Client: What is the target, and what are the two starting sequences?

Consultant: The target is an acylphosphatase from an unclassified Nesterenkonia, possibly one domain of a longer protein. The binder is a nanobody. Both are numbered sequentially along the chains shown.

Client: Here they are, then.
Target: MSDSPPETSADQPSRDARLLRISGRVQGVTYRASAARQAQRIGVDGWVRNTPDGDVEALVSGEATAVEEFISWCWSGPRPARVDAVAEQIPSSQQLAELDVVRDPGENSAAPKFSVRR
Starting binder: QVQLVESGGGLVQAGDSLTLSCAASGRTSEILTIGWFRQHPGKEREFVASIRWSGSSTYYADSVKGRFTISRDDVKNMVYLQMNSLKPEDTAVYYCAASELIVRGTSASFYPYWGQGTQVTVSS

The two are predicted to dock like this:
Amino acid sequence: MSDSPPETSADQPSRDARLLRISGRVQGVTYRASAARQAQRIGVDGWVRNTPDGDVEALVSGEATAVEEFISWCWSGPRPARVDAVAEQIPSSQQLAELDVVRDPGENSAAPKFSVRR
Amino acid sequence: QVQLVESGGGLVQAGDSLTLSCAASGRTSEILTIGWFRQHPGKEREFVASIRWSGSSTYYADSVKGRFTISRDDVKNMVYLQMNSLKPEDTAVYYCAASELIVRGTSASFYPYWGQGTQVTVSS
Repeated sequence: MSDSPPETSADQPSRDARLLRISGRVQGVTYRASAARQAQRIGVDGWVRNTPDGDVEALVSGEATAVEEFISWCWSGPRPARVDAVAEQIPSSQQLAELDVVRDPGENSAAPKFSVRR
Repeated sequence: QVQLVESGGGLVQAGDSLTLSCAASGRTSEILTIGWFRQHPGKEREFVASIRWSGSSTYYADSVKGRFTISRDDVKNMVYLQMNSLKPEDTAVYYCAASELIVRGTSASFYPYWGQGTQVTVSS
């Protein structure tokens, strides 16, 4: 008698979200604009901003492999950047809900929505 | 809210081994990364090694790869740094540090919690 594994969502594309903090020489080097271009290419939603402490902060959401690809790019950054560290955490429920609201129901979701924030 | 206490430092000779311990207490349920940093006299703290709290992912500075091993005991809330083949240049105060973030890389600024440090002295 064979044991069947439980039917799970593991057979479907997994969704993921990360709040990222990037340190180094990352402000004033086109990091935010470059991140937005990468988000469009990879196909992730979210935003990117500079922090007062000199870091870059980003929220990224999408299919898990796309999210991991975006995080991988964050380590390179644009050519003028020097990235010292990348930190990840799970976004808050409020942060996730606010991102979902920005993408209206019924809106064409073929293109990702990723913004540069102040 | 998180307290870290290092132990196991001391005076050893070049080539010796030493194990440092870091005991974490307080609100540890939100800690995702524990790291070791060290500080040579008159210099800034430098990254040594880190480990994810809920996994086995480890990262090492190039200067210690192959000689140092970081590990954890999640039942005891302990993190260890096994230091083998010690050299005089390993002499420093060693600090345990913790973060609520999954931190990769060398930046101490992502670690808000720090122990008081333990001295390791390696004589030639």
Where does the binder sit?

Consultant: On an edge made of two target strand segments, Arg21 to Ser23 and Asp84 to Gln89, with Asp55 nearby and Trp75 on a neighbouring helix. The binder's CDR3 does most of the work. Its backbone pairs with the target's backbone at three places: binder Ile102 with Glu88, Arg104 with Val86, and Thr106 with Asp84. Around these, binder Leu101 and Phe110 pack their side chains against the strands.

Client: How firm is this?

Consultant: Every structure and every binding effect described here is computed; nothing has been measured.

Client: First mutation: p.Ser107Phe/Phe110Thr, both in CDR3. Does it favour binding or disfavour it?

Consultant: In the parent sequence, Ser107 hydrogen-bonds to target Ser23, while Phe110 lies across Arg21, Ile22, Ser23, Ala85, Val86 and Ala87. The prediction is that the pair strongly disfavours binding, so the parent sequence stands. No dependable placement emerges for the variant. Possibly the small, polar threonine cannot replace phenylalanine's broad contact, though the two changes are not separated.

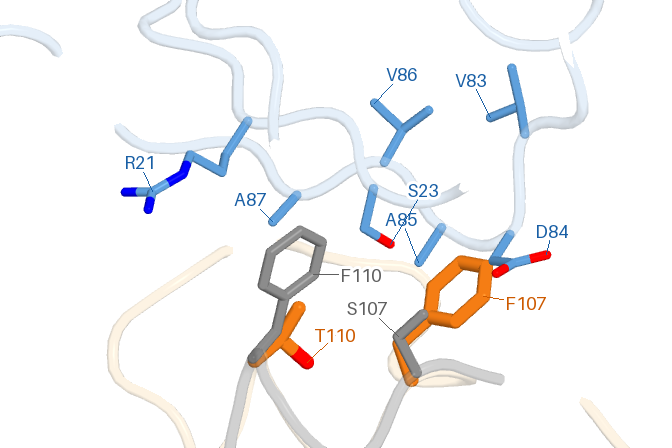
Close-up of p.Ser107Phe/Phe110Thr laid onto the earlier pose, with old side chains gray, new ones orange, and target residues including Arg21, Ser23 and Ala87 blue. Here and below, any dashes link polar atoms that lie close in one sampled model; some don't hold up in repeat predictions, and the text doesn't count them.

Client: Is predicted binding to the target enhanced by the p.Ile102Arg/Ser107Trp variant?

Consultant: Ile102 pairs through its backbone with target Glu88 and also packs against it; Ser107 hydrogen-bonds to Ser23. The answer is no: predicted binding is greatly diminished, and the parent sequence is kept. The variant's position on the target is unresolved. Tryptophan may simply be too bulky where serine sat, but arginine's share is unknown.

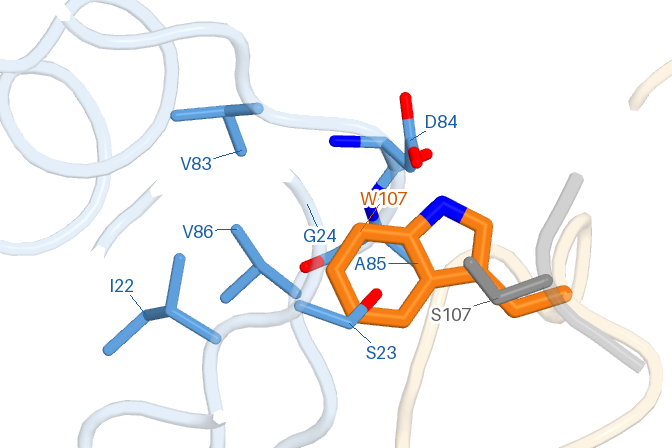
Close-up of p.Ser107Trp laid onto the earlier pose, with target residues Ser23, Asp84 and Ala85 among those drawn.

Client: Now something smaller: p.Ser56Thr/Ser107Thr. Does this variant enhance binding of the binder to the target?

Consultant: Ser56, in CDR2, has no steady contact with the target. Ser107 has its hydrogen bond to Ser23. Yes, the variant is predicted to enhance binding by a large margin, and it becomes the parent sequence. Thr107 keeps the hydrogen bond and adds packing against Ser23, while Phe110 loses its contact with Val86. Threonine's extra methyl group probably helps at 107; Thr56 still touches nothing steadily, yet its contribution cannot be excluded.

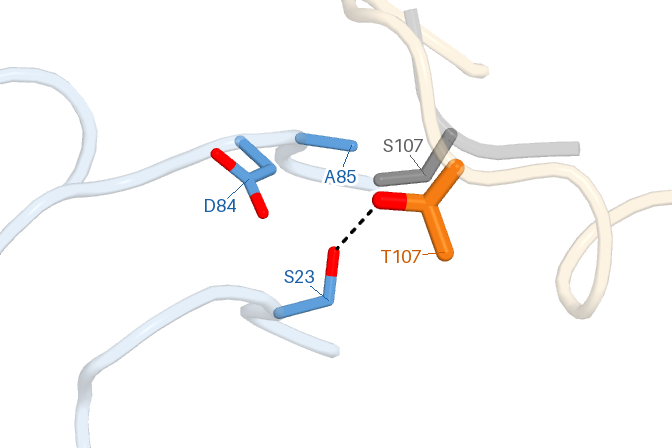
Close-up of p.Ser107Thr with target residues Ser23, Asp84 and Ala85.

Client: On that new parent sequence, does binding survive p.Ser29Asp/Thr106Pro intact?

Consultant: Ser29, in CDR1, makes no steady contact. Thr106, in CDR3, pairs backbone to backbone with target Asp84. No, binding is predicted to weaken severely, and the mutation is not carried forward. The variant has no reliable predicted placement. Proline lacks the backbone N–H of other residues and is stiffer, which may upset the pairing; the aspartate's effect is not isolated.

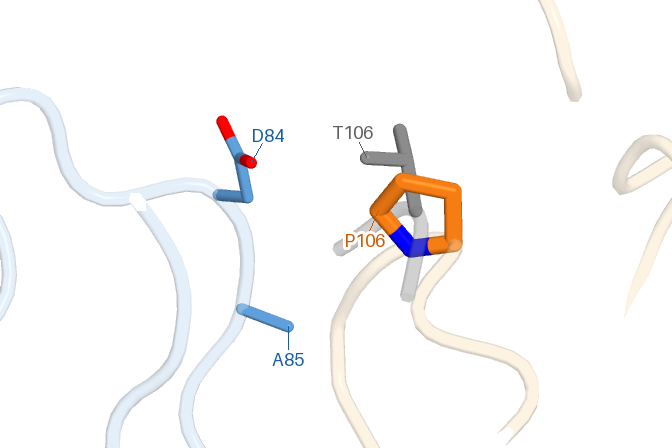
Close-up of p.Thr106Pro with target residues Asp84 and Ala85.

Client: Would p.Ile102His/Arg104Phe likely compromise the hold of the binder on the target?

Consultant: These are two of the backbone-pairing positions, Ile102 with Glu88 and Arg104 with Val86. The Arg104 side chain also packs on Trp75. Yes, the prediction is a badly compromised hold, so the parent sequence stays. Where the variant would sit is unclear. Phenylalanine gives up arginine's positive charge and histidine gives up isoleucine's greasy surface; either loss could matter.

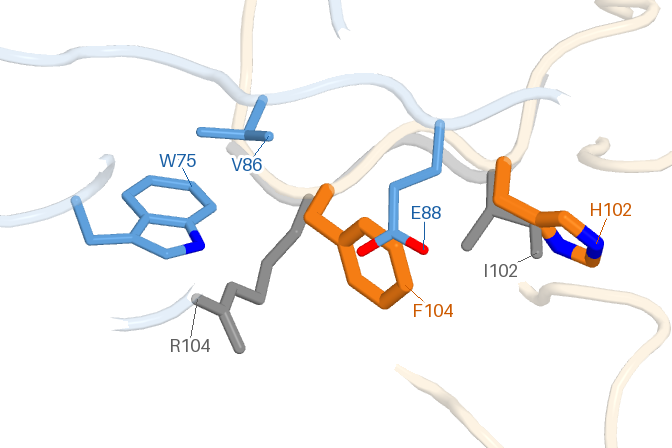
Close-up of p.Ile102His/Arg104Phe with target residues Trp75, Val86 and Glu88.

Client: p.Leu101Asp/Phe110Tyr: does it favour binding or disfavour it?

Consultant: Leu101 packs on target Ala87 and Gln89. Phe110 now covers Arg21, Ser23, Ala85 and Ala87. The pair is predicted to disfavour binding strongly, and it is dropped. Again no trustworthy arrangement is found. A charged aspartate is a poor substitute for leucine's hydrophobic packing, which may be part of the problem; whether tyrosine's added hydroxyl also hurts stays open.

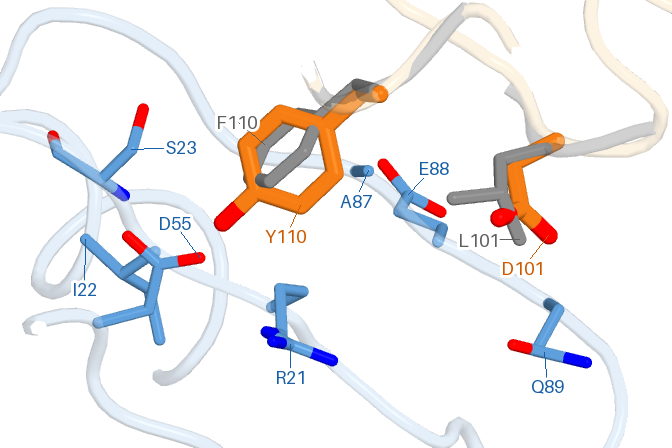
Close-up of p.Leu101Asp/Phe110Tyr laid onto the earlier pose, with target residues Arg21, Ala87 and Gln89 among those drawn.

Client: Is binding enhanced by the p.Ala108Glu/Phe110Leu variant?

Consultant: Ala108 is a CDR3 residue with no steady contact, and Phe110 has the packing just described. No, predicted binding is far lower, and the parent sequence remains. The interface is not confidently resolved. Leucine is hydrophobic but lacks an aromatic ring, so it may cover less of the surface; the new negative charge at 108 is an equally possible culprit.

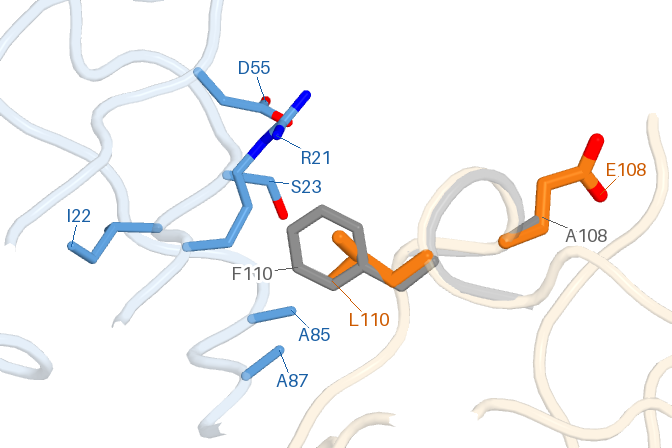
Close-up of p.Ala108Glu/Phe110Leu with target residues Arg21, Ser23, Ala85 and Ala87 among those drawn.

Client: And the same leucine with a different partner, p.Thr107Pro/Phe110Leu? Does this variant enhance binding?

Consultant: Thr107 hydrogen-bonds to and packs on Ser23; Phe110 packs as before. No, the variant is predicted to reduce binding greatly, and it is set aside. Its placement is uncertain too. Proline has no hydroxyl with which to replace threonine's polar group, a likely handicap, but leucine's part is still not isolated.

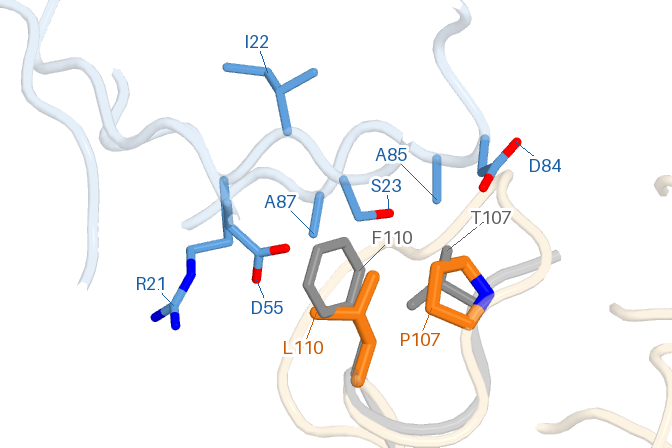
Close-up of p.Thr107Pro/Phe110Leu laid onto the earlier pose, with target residues Arg21, Ser23 and Ala87 among those drawn.

Client: Does binding survive p.Leu101Glu/Val103Ile intact?

Consultant: Leu101 packs on Ala87 and Gln89, while Val103, also in CDR3, only grazes Val86 and Ala87. No, it is predicted to weaken markedly, and the parent sequence is retained. Yet the modelled contacts look richer: Glu101 keeps the packing and gains a salt bridge with target Arg21 and a hydrogen bond to Gln89, Ile103 packs on Ala87, and Phe110 regains Val86. These contacts do not explain the result.

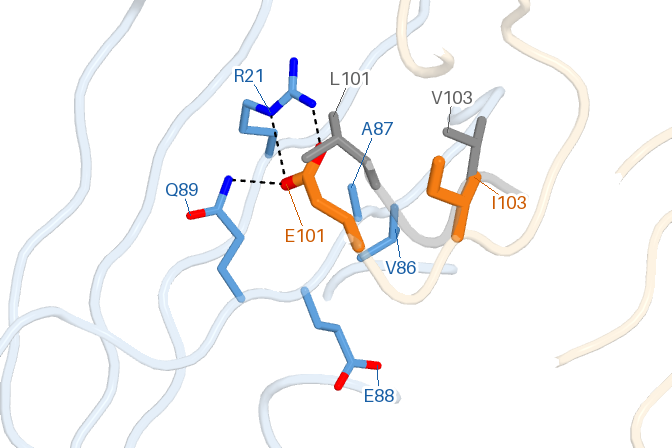
Close-up of p.Leu101Glu/Val103Ile with target residues Arg21, Val86, Ala87, Glu88 and Gln89.

Client: Would p.Leu101Pro/Thr106Ser likely compromise the hold?

Consultant: Leu101 has its packing on Ala87 and Gln89; Thr106 has its backbone pairing with Asp84. Yes, it is likely to compromise the hold badly, by prediction, and the mutation goes no further. No clear binding arrangement is obtained. The rigid proline may disturb the loop, whereas serine is a mild change; the pair does not show which one matters.

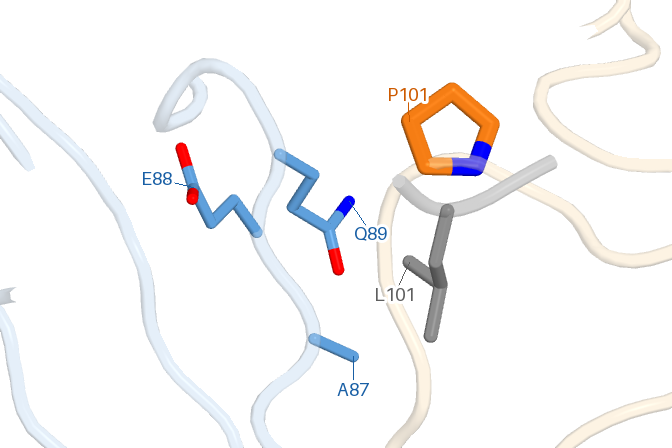
Close-up of p.Leu101Pro laid onto the earlier pose, with target residues Ala87, Glu88 and Gln89.

Client: p.Tyr59Trp/Phe110Met reaches into CDR2. Favourable or unfavourable?

Consultant: Tyr59 makes only a marginal contact with target Trp75; Phe110 packs on Arg21, Ser23, Ala85 and Ala87. The prediction is strongly unfavourable, so the parent sequence holds. The variant cannot be placed with confidence. Methionine is hydrophobic but not aromatic, and may not replace phenylalanine; the larger tryptophan may contribute as well.

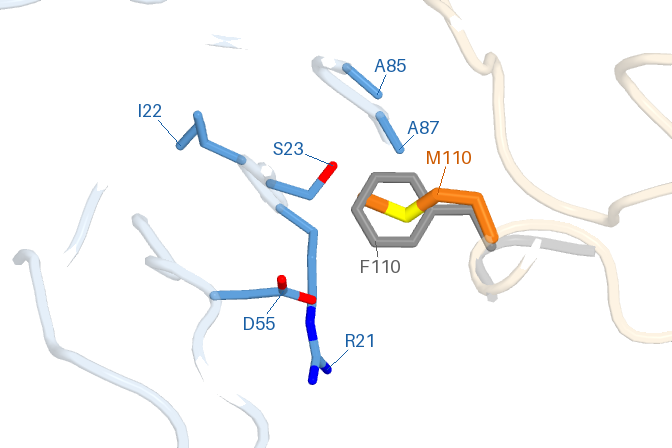
Close-up of p.Phe110Met with target residues Arg21, Ser23, Ala85 and Ala87 among those drawn.

Client: Is binding enhanced by p.Ile34Val/Tyr59Phe?

Consultant: Ile34, in CDR1, has no steady contact, and Tyr59 just grazes Trp75. Yes, predicted binding is plainly enhanced, and this variant becomes the parent sequence. Phe59 now packs on Trp75, and Ile102 packs on Glu88. Losing tyrosine's polar hydroxyl may suit an aromatic neighbour such as Trp75, though Val34's contribution is not separated.

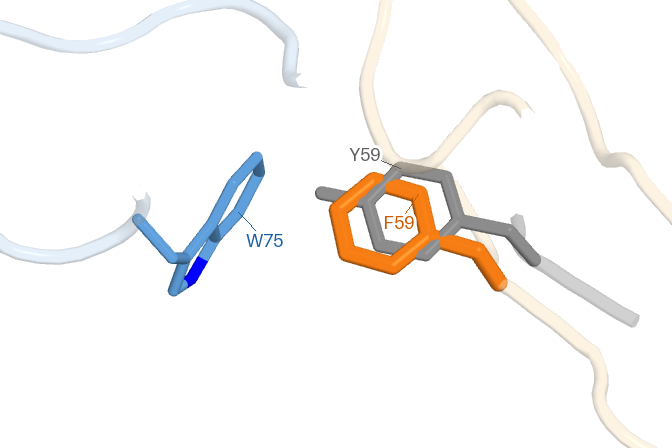
Close-up of p.Tyr59Phe with target residue Trp75.

Client: With that as parent, does the p.Thr106Pro/Ala108Glu variant enhance binding?

Consultant: Thr106 pairs with Asp84 through its backbone; Ala108 has no steady contact. No, it is predicted to reduce binding sharply, and the parent sequence is unchanged. The variant's pose is unreliable. Proline at 106 may again disrupt the backbone pairing, but glutamate arrives with it.

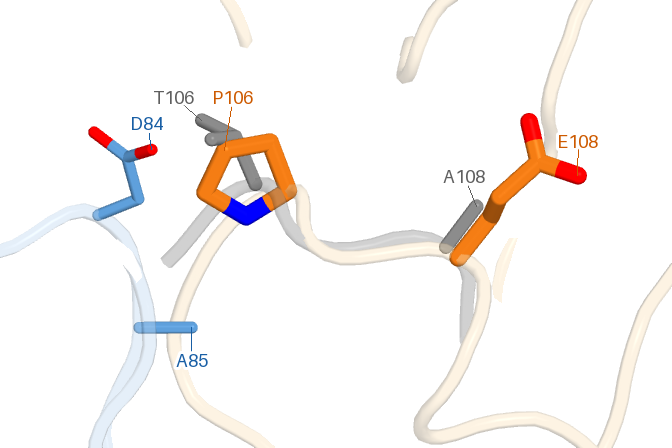
Close-up of p.Thr106Pro/Ala108Glu with target residues Asp84 and Ala85.

Client: Does binding survive p.Ile102Asn/Thr107Arg intact?

Consultant: Ile102 pairs with and packs on Glu88; Thr107 hydrogen-bonds to and packs on Ser23. No, it is predicted to weaken greatly, and the mutation is rejected. Both residues keep those contacts, and Arg107 even adds a salt bridge with target Asp84, but Phe59 loses its packing on Trp75. That loss may contribute; the contacts do not fully account for so large a drop.

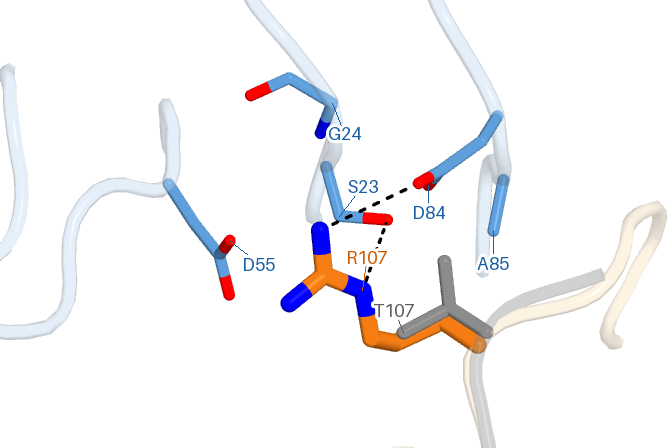
Close-up of p.Thr107Arg with target residues Ser23, Asp55 and Asp84 among those drawn.

Client: Would p.Phe59Leu/Ile102Thr likely compromise the hold?

Consultant: Phe59 packs on Trp75, and Ile102 pairs with and packs on Glu88. Yes, a severe loss is predicted, and the parent sequence stays. Leu59 has no steady contact, and Thr102 keeps only the backbone pairing. Two patches of side-chain packing disappear together, a plausible reason for the decline.

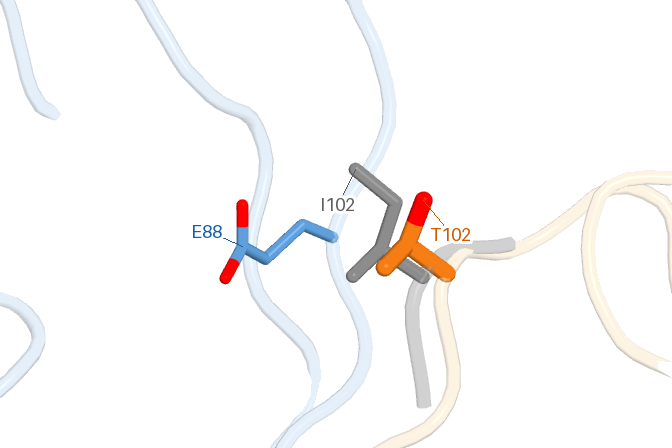
Close-up of p.Ile102Thr with target residue Glu88.

Client: p.Phe59Val/Arg104Leu: does it favour binding or disfavour it?

Consultant: Both residues pack on Trp75, and Arg104 also pairs with Val86 through its backbone. The pair is predicted to disfavour binding strongly and is not adopted. No settled pose results. Valine is smaller than phenylalanine and leucine lacks arginine's charge, so the Trp75 contact may suffer from both sides.

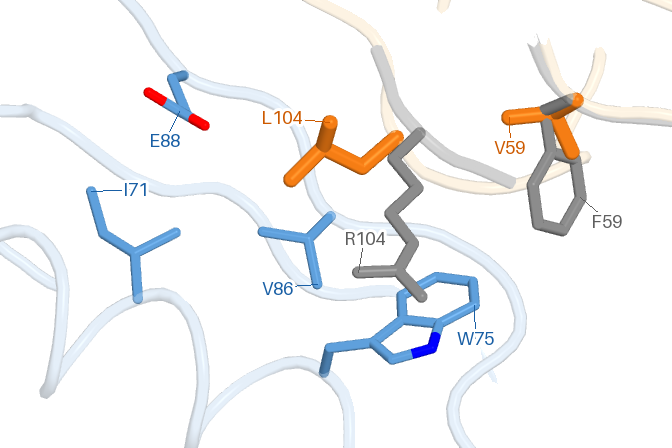
Close-up of p.Phe59Val/Arg104Leu laid onto the earlier pose, with target residues Trp75, Val86 and Glu88 among those drawn.

Client: Which design is best overall, then?

Consultant: The one carrying p.Ile34Val/Ser56Thr/Tyr59Phe/Ser107Thr, predicted to bind far better than the starting sequence.
Best design: QVQLVESGGGLVQAGDSLTLSCAASGRTSEILTVGWFRQHPGKEREFVASIRWSGTSTFYADSVKGRFTISRDDVKNMVYLQMNSLKPEDTAVYYCAASELIVRGTTASFYPYWGQGTQVTVSS

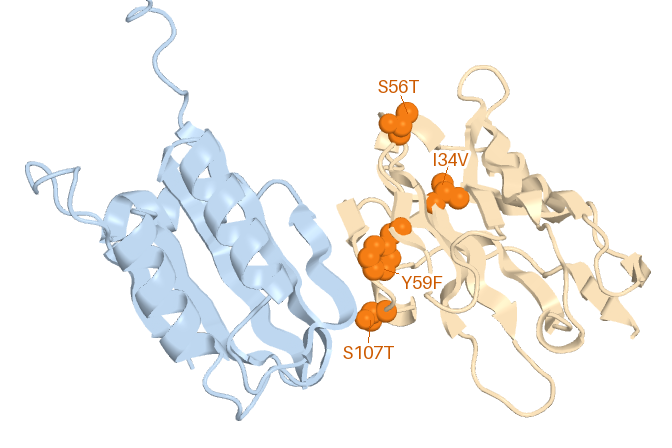
The whole final complex, target pale blue and binder pale orange, with the side chains that differ from the start as orange spheres.

Client: What does this target want from a binder?

Consultant: The predictions favour a CDR3 that pairs its backbone with the target strand at Glu88, Val86 and Asp84, from binder positions 102, 104 and 106. Proline at 106 fares badly in both designs that carry it, each time with a partner.

Client: And the side chains?

Consultant: Position 110 favours phenylalanine: threonine, tyrosine, leucine and methionine all accompany large predicted losses, though never alone. Position 101 favours leucine over aspartate, glutamate or proline, and a gained salt bridge does not rescue glutamate. Position 102 favours isoleucine over the polar or charged residues tried, and 104 favours arginine over phenylalanine or leucine. At 107, a small hydroxyl-bearing residue suits Ser23, with threonine ahead of serine; phenylalanine, tryptophan, proline and arginine all appear in weaker designs. At 59, phenylalanine facing Trp75 looks best, ahead of tyrosine, tryptophan, leucine and valine.

Client: What should a designer avoid?

Consultant: Trading a well-packed CDR3 side chain for charge, or counting new contacts as proof of gain. Two designs here add salt bridges and are still predicted to bind far worse. Because every design changes two positions at once, these preferences are best tested next as single mutations.